# Reading a Helical Binder Against a Zinc Ribbon Domain Protein

Target, the C4-type zinc ribbon domain-containing protein from Calditrichota: MQKTLYALVELQEIDNRLDELRAERGDLPLIVEELENKYKEKKGLLEEKTQALKTTKVRQKELELLIEEAKAKLAEFEEKLYQVKTNREYDAIMAETDATKTKLEESEDELLNTQETIERLEEEIKQIESELEKVAGELEENKIELDKKLTATAEEENLLQNERDIILKKTDPEIIKTYEIVRQARDGLGIARVENGVCGGCFSHIPPQKIVEVRKMEKIYTCEFCGRILVYVEE

Starting binder, the first reference: DRERRRLRRRLLRELAKLKRKLDDVEKDGDRAIAMIEQLDKDGSPLSEKMIAYLMEQFREAMERVVEIMEEIEELEEEIRRVA

Computed backbone of the complex, before any changes:
């Protein structure tokens, strides 16, 4: 019976460590997922800005062609002005010239605004590319850290599970069943030390006669209030 | 700072527009004078009415040149104050 009680104490220590490993591992995948989402978001923004830049450059070329067309028309109108003989002909060509000069000025103003937009987009793209490089580096570092912890956690968990299985094979199945039920119901603690006349799990008073019986290590005793298996362990 | 540079760019754009307008108006005046001296294909001078009209166009262009030059001077002073 003394061997069985020592086995249960060791089983509780194994299960405590398994619980710690699972809790630690649960946070790491969430951190990496957040970084992956950040990377994806910034990459989408980069693609959006790159498309806007491409569209704006097409408009720039369109405006350059419109400006060259207007300049050619103005040169043609100037030649015609030297050929006119009446004020009516002169006024008609000057009206066309003035309209074309207005279109030219509007196109040149839009071209300047378009060039400013291109410069702004190029700066924004450069900034986003720098931020993506930083996020990619952070993601790589955290993925390596996660992989190290997952590997170490999984290997230690496997070793602890094997040790657990050995204890289960060497121990009375009815006692293990009691331990498992209590551990699940009582915050992961199926074993309690008797200290200062109380159950170390729920702090309920244990009658002195029962404490004497627990010290003997001849039978399995449980706390009448929480159901935890009682042990008396010397320091 | 950023706001000062933006204002300076705007003022320089306006200056370039005024200088182009000045050049255009000077060309209008030069053209009017050149046309008065031209002979047509038959060697005939322009009508008196057309010559008078072109002289008026020249006078109007010269008045505009003076006005635009004054606007350019004012704008150049404003640009110096912002720099």

All structures here, and every effect on binding, were computed by a model and scored; none was measured in an experiment.

## 1. Arginine 31 to glutamate, glutamine 38 to arginine

With both mutations in helix 1, arginine 31 to glutamate and glutamine 38 to arginine, the mutant was much less likely to bind, by the model, and the reference stayed. Binder Arg31 had packed against target Glu78, Leu81 and Tyr82 and formed a salt bridge with Glu78; Gln38 only grazed Tyr82. The mutant's placement was too uncertain to read new contacts. A glutamate facing Glu78 would probably repel it, though the pair was not separated.

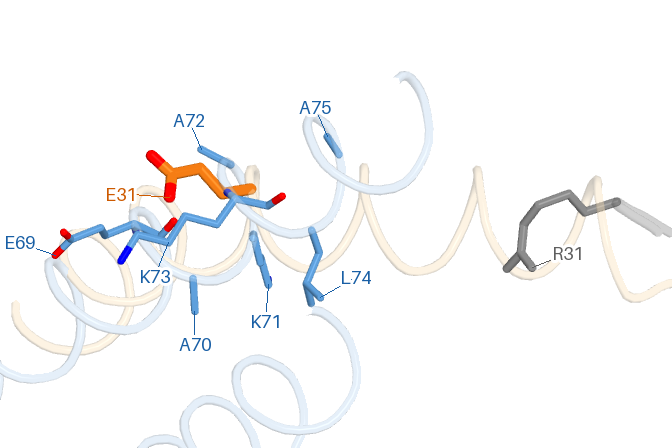
Arginine 31 to glutamate, laid onto the earlier design's pose: old side chain gray, new one orange, target residues Glu69, Ala70, Lys71, Ala72, Lys73, Leu74 and Ala75 blue. These views use one predicted model apiece and draw its polar contacts as dashes; the text goes by what most predictions agree on, which may be fewer bonds.

## 2. Lysine 49 to glutamate, methionine 50 to phenylalanine

Two neighbors in helix 2 changed, lysine 49 to glutamate and methionine 50 to phenylalanine, and the mutant was superior by the score, becoming the new reference. Met50 had packed on target Lys85, Thr86 and Asn87; Phe50 kept those contacts and added Val84 and Tyr90. Residue 49 lightly touched Asn87 before and after. The larger aromatic surface may have helped, but the mutations came together. Binder Lys17 also gained contact and a salt bridge with Glu105.

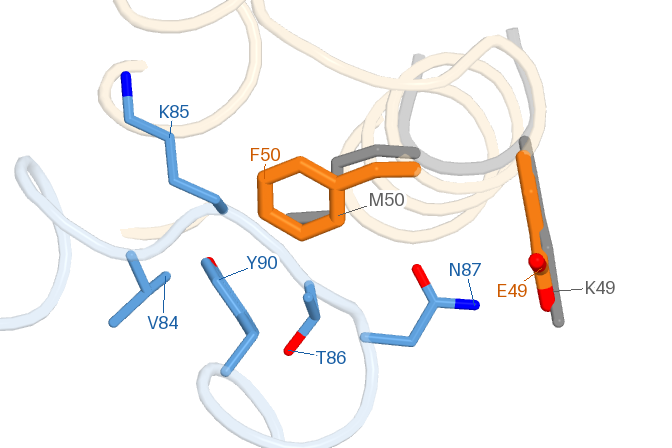
Methionine 50 to phenylalanine and lysine 49 to glutamate, with target Val84, Lys85, Thr86, Asn87 and Tyr90.

## 3. Aspartate 28 to tyrosine

The single mutation aspartate 28 to tyrosine, in helix 1, was predicted to diminish binding greatly, so the reference was kept. Asp28 had made only slight contact with target Tyr90 and Met94, and the model could not settle on a position for the mutant. Tyrosine is much bulkier than aspartate, so crowding is a reasonable inference, not something the contacts show.

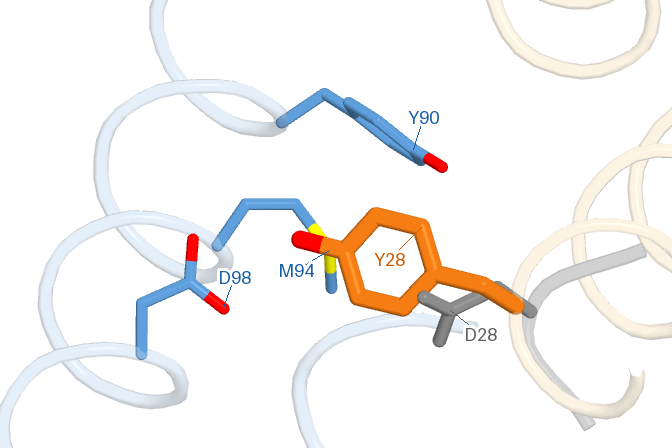
Aspartate 28 to tyrosine, with target Tyr90, Met94 and Asp98.

## 4. Arginine 13 to serine, glutamate 49 to arginine

Arginine 13 to serine in helix 1, combined with glutamate 49 to arginine in helix 2, gave a mutant far inferior by the score; the reference did not change. Arg13 had packed on target Leu112, while Glu49 brushed Asn87. No dependable new contacts could be read. Serine is probably too small to replace the cover over Leu112, but the result belongs to the pair.

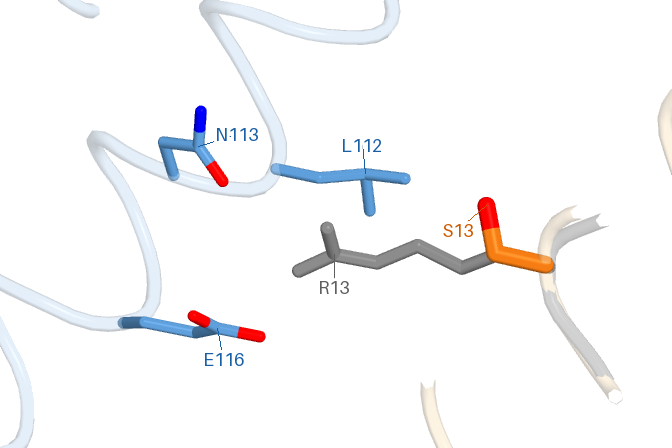
Arginine 13 to serine, laid onto the earlier design's pose, with target Leu112, Asn113 and Glu116.

## 5. Arginine 13 to glutamine, arginine 20 to tryptophan

Changing two helix 1 residues, arginine 13 to glutamine and arginine 20 to tryptophan, was predicted to diminish binding severely, and the reference held. Arg13 had packed on target Leu112, and Arg20 had formed a salt bridge with Glu108. The mutant's contacts remained unresolved. Tryptophan carries no charge to pair with Glu108, a likely contributor, though this test could not divide the blame.

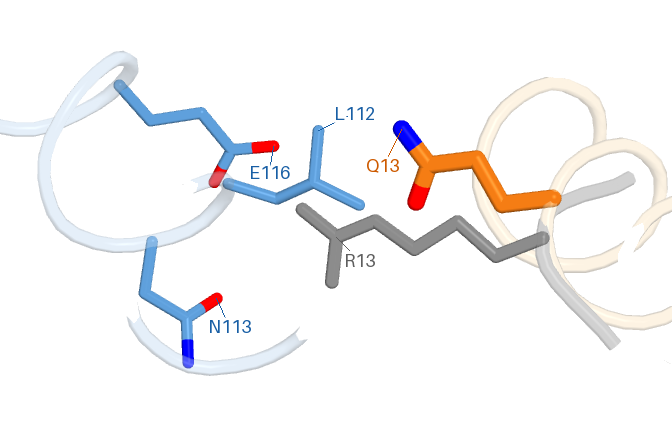
Arginine 13 to glutamine, with target Leu112, Asn113 and Glu116.

## 6. Leucine 39 to tyrosine, tyrosine 53 to phenylalanine

The mutant with leucine 39 to tyrosine in helix 1 and tyrosine 53 to phenylalanine in helix 2 was more likely to bind, by the model, and became the reference. Residue 39 had no lasting target contact in either version. Tyr53 had packed on target Asn87, Tyr90 and Asp91 and hydrogen-bonded to Asp91; Phe53 kept the packing but lost the hydrogen bond. The contacts therefore do not explain the gain, and neither mutation can claim it.

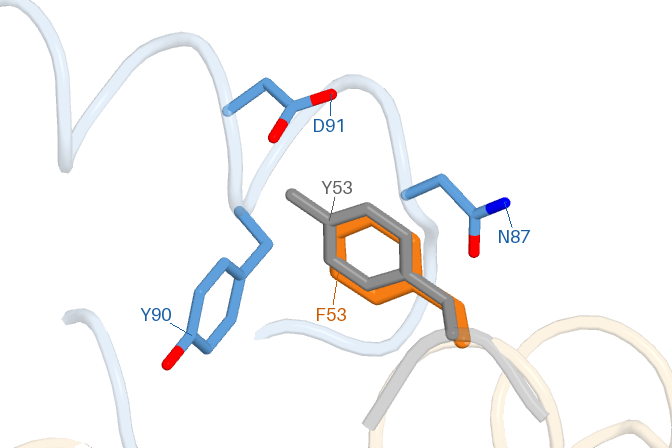
Tyrosine 53 to phenylalanine, with target Asn87, Tyr90 and Asp91.

## 7. Phenylalanine 50 to valine, phenylalanine 53 to leucine

Replacing both helix 2 aromatics, phenylalanine 50 to valine and phenylalanine 53 to leucine, made the mutant far less likely to bind, by the model. The reference was retained. Phe50 had covered target Val84, Lys85, Thr86, Asn87 and Tyr90, and Phe53 had packed on Asn87, Tyr90 and Asp91. The new side chains were still nonpolar but smaller and not aromatic, so lost packing surface is the likely reason. No trustworthy mutant pose confirmed it.

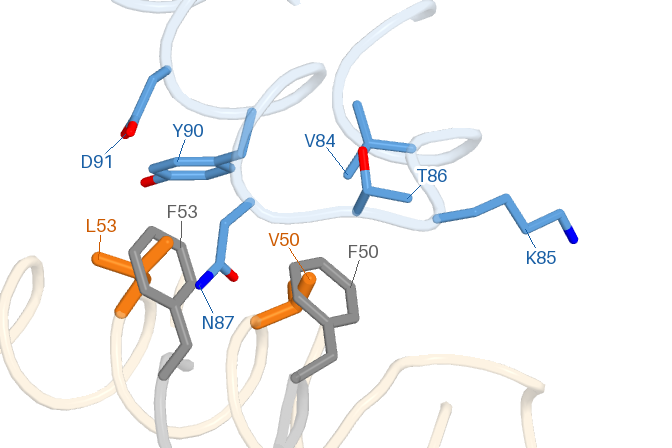
Phenylalanine 50 to valine and phenylalanine 53 to leucine, with target Val84, Lys85, Thr86, Asn87, Tyr90 and Asp91.

## 8. Arginine 13 to histidine

Arginine 13 to histidine, alone in helix 1, was predicted to boost binding, and this mutant became the reference. Arg13 had packed on target Leu112 and bridged to Glu116. His13 kept Leu112, added packing on Glu108 and hydrogen-bonded to Asp109. Around it, binder Arg2 and Arg6 gained salt bridges with Glu123 and Glu116, and Arg9 packed on Leu112, while Lys17 lost its bridge to Glu105. Histidine's mix of aromatic and polar character plausibly suits this spot.

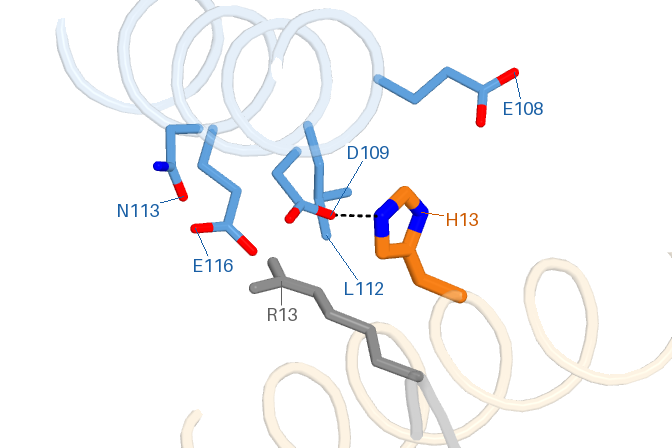
Arginine 13 to histidine, with target Glu108, Asp109, Leu112, Asn113 and Glu116.

## 9. Lysine 17 to leucine, lysine 21 to arginine

With lysine 17 to leucine and lysine 21 to arginine, both in helix 1, the mutant was vastly inferior by the score, leaving the reference in place. Lys17 had formed a salt bridge with target Asp109; Lys21 had barely met Glu105. The model gave no reliable view of the replacements. Leucine cannot pair with an acid, whereas arginine keeps the positive charge, so position 17 was the likelier culprit, but not a proven one.

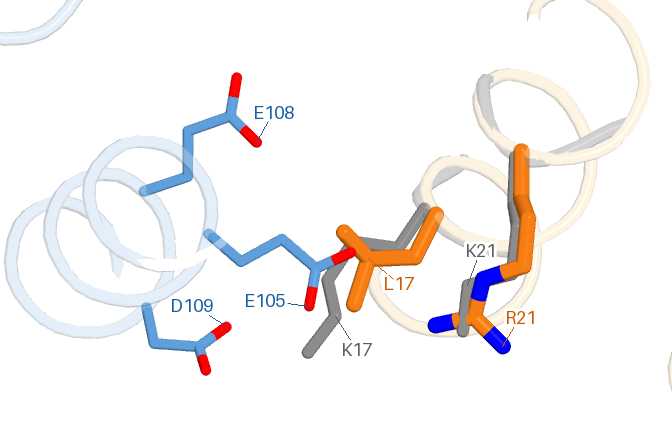
Lysine 17 to leucine and lysine 21 to arginine, laid onto the earlier design's pose, with target Glu105, Glu108 and Asp109.

## 10. Glycine 29 to alanine, valine 66 to alanine

Glycine 29 to alanine in helix 1 and valine 66 to alanine in helix 2 left predicted binding essentially unchanged, and the reference was not replaced. Neither position held a steady contact with the target, before or after. Small nonpolar changes away from the interface would be expected to matter little to it.

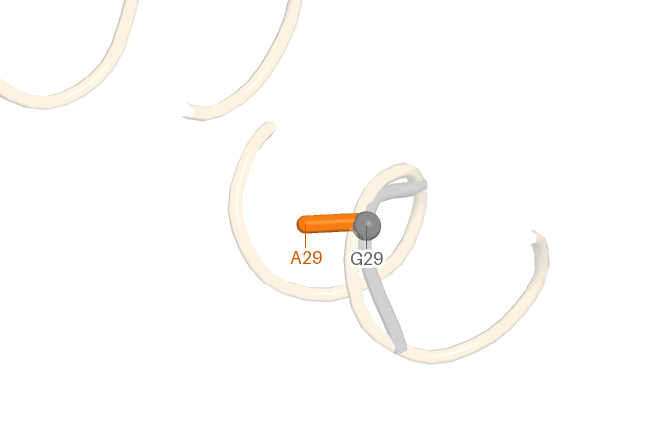
Glycine 29 to alanine, with no target residue close enough to be drawn.

## 11. Leucine 46 to alanine, phenylalanine 50 to serine

Leucine 46 to alanine, in the loop, and phenylalanine 50 to serine, in helix 2, were together predicted to diminish binding sharply; the reference stood. Leu46 had packed on target Lys85, a contact Ala46 lost. Phe50's broad packing from Val84 to Tyr90 shrank to a faint touch on Asn87. Binder Arg31 also lost its packing on Glu78, and Leu54 its packing on Tyr90. Two smaller side chains probably left the patch poorly covered.

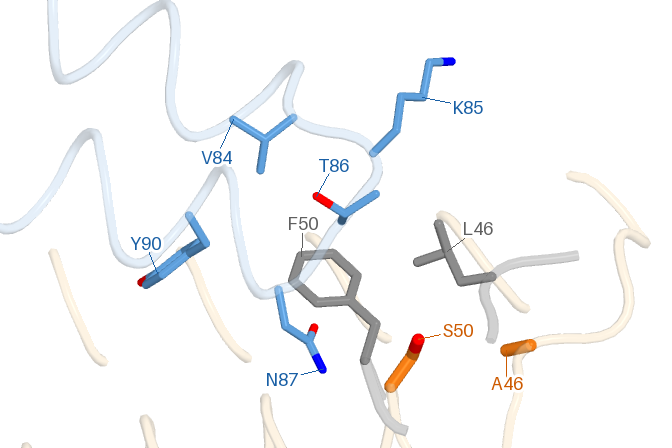
Phenylalanine 50 to serine and leucine 46 to alanine, with target Val84, Lys85, Thr86, Asn87 and Tyr90.

## 12. Arginine 10 to histidine, phenylalanine 50 to histidine

Two histidines, arginine 10 to histidine in helix 1 and phenylalanine 50 to histidine in helix 2, made the mutant much less likely to bind, by the model, so the reference remained. Arg10 had packed on target Leu112, hydrogen-bonded to Asn113 and bridged to Glu116; His10 kept Leu112 and hydrogen-bonded to Glu116. His50 hydrogen-bonded to Asn87 but lost Val84 and Tyr90. Polar histidine was perhaps a poor trade for phenylalanine's greasy surface, though position 10 changed too.

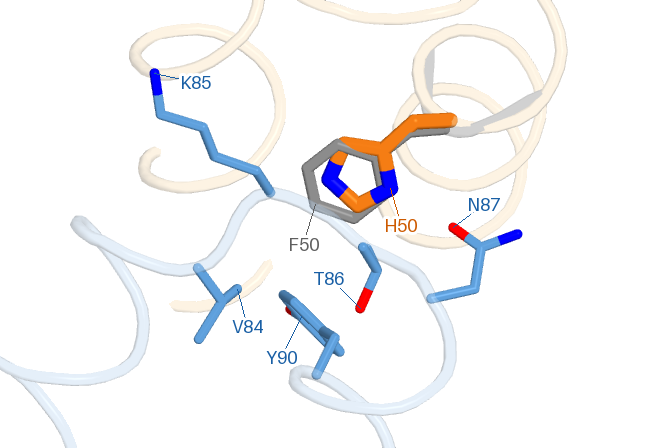
Phenylalanine 50 to histidine, with target Val84, Lys85, Thr86, Asn87 and Tyr90.

## 13. Lysine 21 to histidine, leucine 54 to tyrosine

The mutant carrying lysine 21 to histidine in helix 1 and leucine 54 to tyrosine in helix 2 was far inferior by the score, and the reference was kept. His21 gained packing and a hydrogen bond with target Glu105, and Tyr54 still packed on Tyr90. Elsewhere, however, Phe50 lost Val84 and Lys85, and Arg31 lost its packing on Glu78. The bulkier Tyr54 may have disturbed its neighbors; the pairing leaves that open.

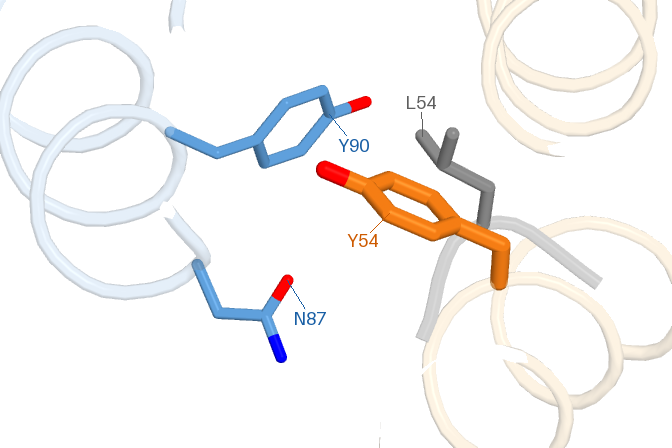
Leucine 54 to tyrosine, with target Asn87 and Tyr90.

## 14. Alanine 83 to serine

At the binder's last residue, alanine 83 to serine produced no meaningful change in predicted binding, and the reference carried on. Neither side chain had a steady contact with the target. A small substitution at a free end, away from the interface, gave the score little to respond to.

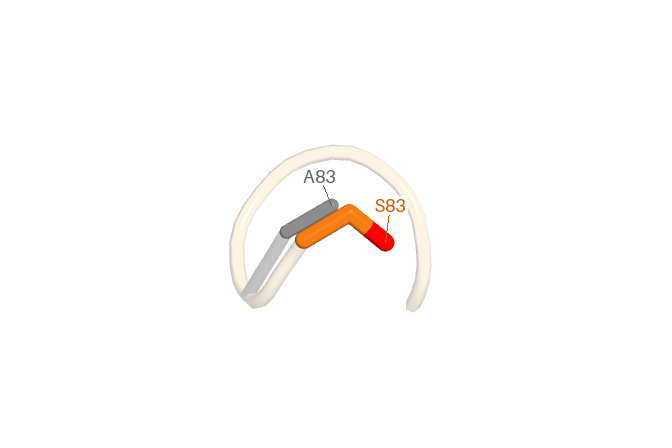
Alanine 83 to serine, with no target residue close enough to be drawn.

## 15. Arginine 20 to leucine, lysine 27 to serine

Removing two positive charges from helix 1, arginine 20 to leucine and lysine 27 to serine, was predicted to diminish binding heavily. The reference was unchanged. Arg20 had formed a salt bridge with target Glu108, while Lys27 only skimmed Glu78. The mutant could not be placed with confidence. Losing charge opposite acidic residues is the plausible reason, with the two shares unknown.

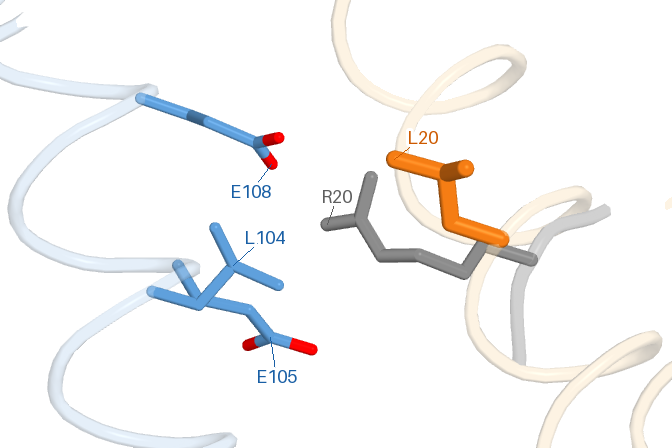
Arginine 20 to leucine, laid onto the earlier design's pose, with target Leu104, Glu105 and Glu108.

## 16. Lysine 17 to leucine

Tested by itself, lysine 17 to leucine in helix 1 still left the mutant much less likely to bind, by the model, and the reference stayed. Lys17's salt bridge with target Asp109 had no possible equivalent in leucine, which probably explains the loss. This single mutation was enough for a large drop, without any change at position 21.

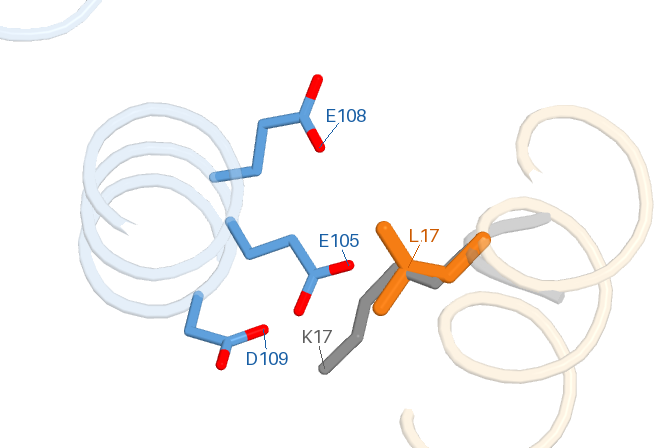
Lysine 17 to leucine, laid onto the earlier design's pose, with target Glu105, Glu108 and Asp109.

## 17. Phenylalanine 50 to glutamine, methionine 69 to glutamate

Phenylalanine 50 to glutamine and methionine 69 to glutamate, both in helix 2, yielded a mutant far inferior by the score, so the reference survived. Phe50 had packed on target Val84, Lys85, Thr86, Asn87 and Tyr90; Met69 had no steady target contact. The new contacts could not be determined. Polar glutamine probably covers that patch less well, but a part played by position 69 cannot be excluded.

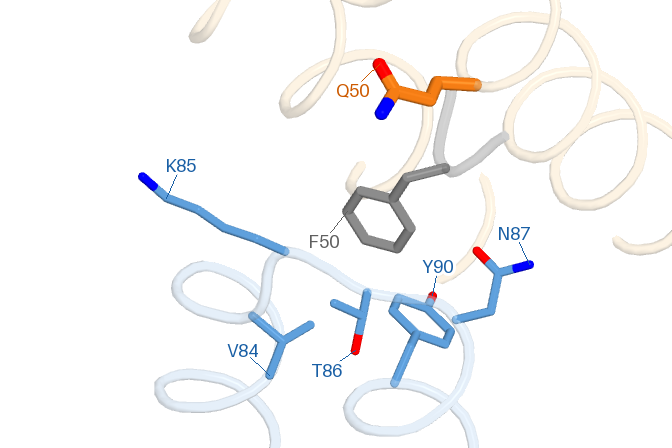
Phenylalanine 50 to glutamine, laid onto the earlier design's pose, with target Val84, Lys85, Thr86, Asn87 and Tyr90.

## 18. Arginine 2 to lysine

Near the start of helix 1, arginine 2 to lysine left predicted binding about where it was, and the reference was not displaced. Arg2 had formed a salt bridge with target Glu123, and Lys2 formed one as well. Either positive side chain appears able to serve here.

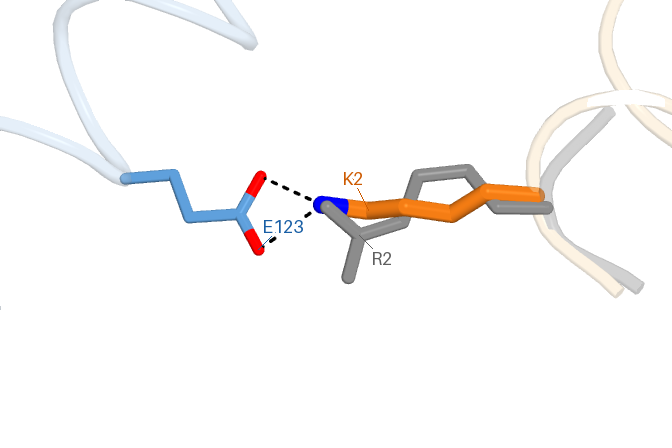
Arginine 2 to lysine, with target Glu123.

## The best design and what this target wants

The overall best was the arginine 13 to histidine mutant, which also carried tyrosine 39, glutamate 49, phenylalanine 50 and phenylalanine 53. It was far more likely to bind than the starting binder, by the model.

Final binder: DRERRRLRRRLLHELAKLKRKLDDVEKDGDRAIAMIEQYDKDGSPLSEEFIAFLMEQFREAMERVVEIMEEIEELEEEIRRVA

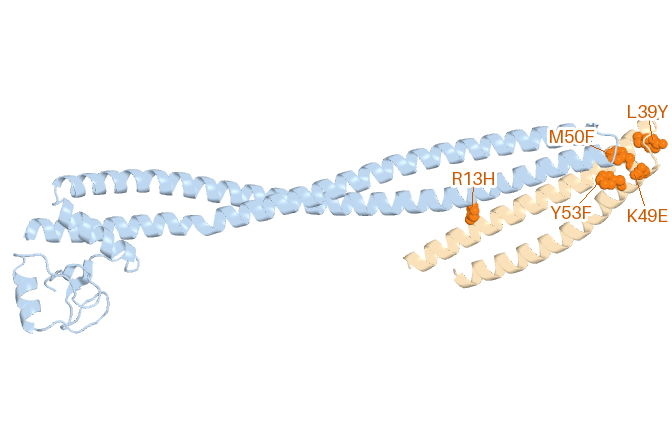
The whole final complex, target pale blue and binder pale orange, with side chains that differ from the start as orange spheres.

The predictions favor a positively charged helix 1 along the target's acidic stretch. Binder Arg2, Arg6, Arg9, Arg10, Lys17 and Arg20 pair with Glu123, Glu116, Glu119, Glu116, Asp109 and Glu108. The case is firmest at position 17, where leucine alone was costly; at 10 and 20 the losses came in pairs. Position 2 tolerates lysine. At 13, histidine is favored over arginine, while serine and glutamine fared badly only in company.

Farther along helix 1, Asp24 bridges to target Lys101, and Arg31 serves Glu78, Leu81 and Tyr82. Keeping a positive charge at 31 looks wise, although its reversal was tested with a second mutation. A tyrosine at 28 is best avoided.

Helix 2 calls for nonpolar cover over target Val84 through Asp91. Phenylalanine is the favored residue at 50: valine, serine, histidine and glutamine all accompanied large losses, each beside another mutation. Phenylalanine at 53 and leucine at 54 also belong to the best design, but their separate worth is unproven, as are the contributions of Tyr39 and Glu49. Binder Glu14 lies near Asp109 with the same charge, a possible weakness that was never tested.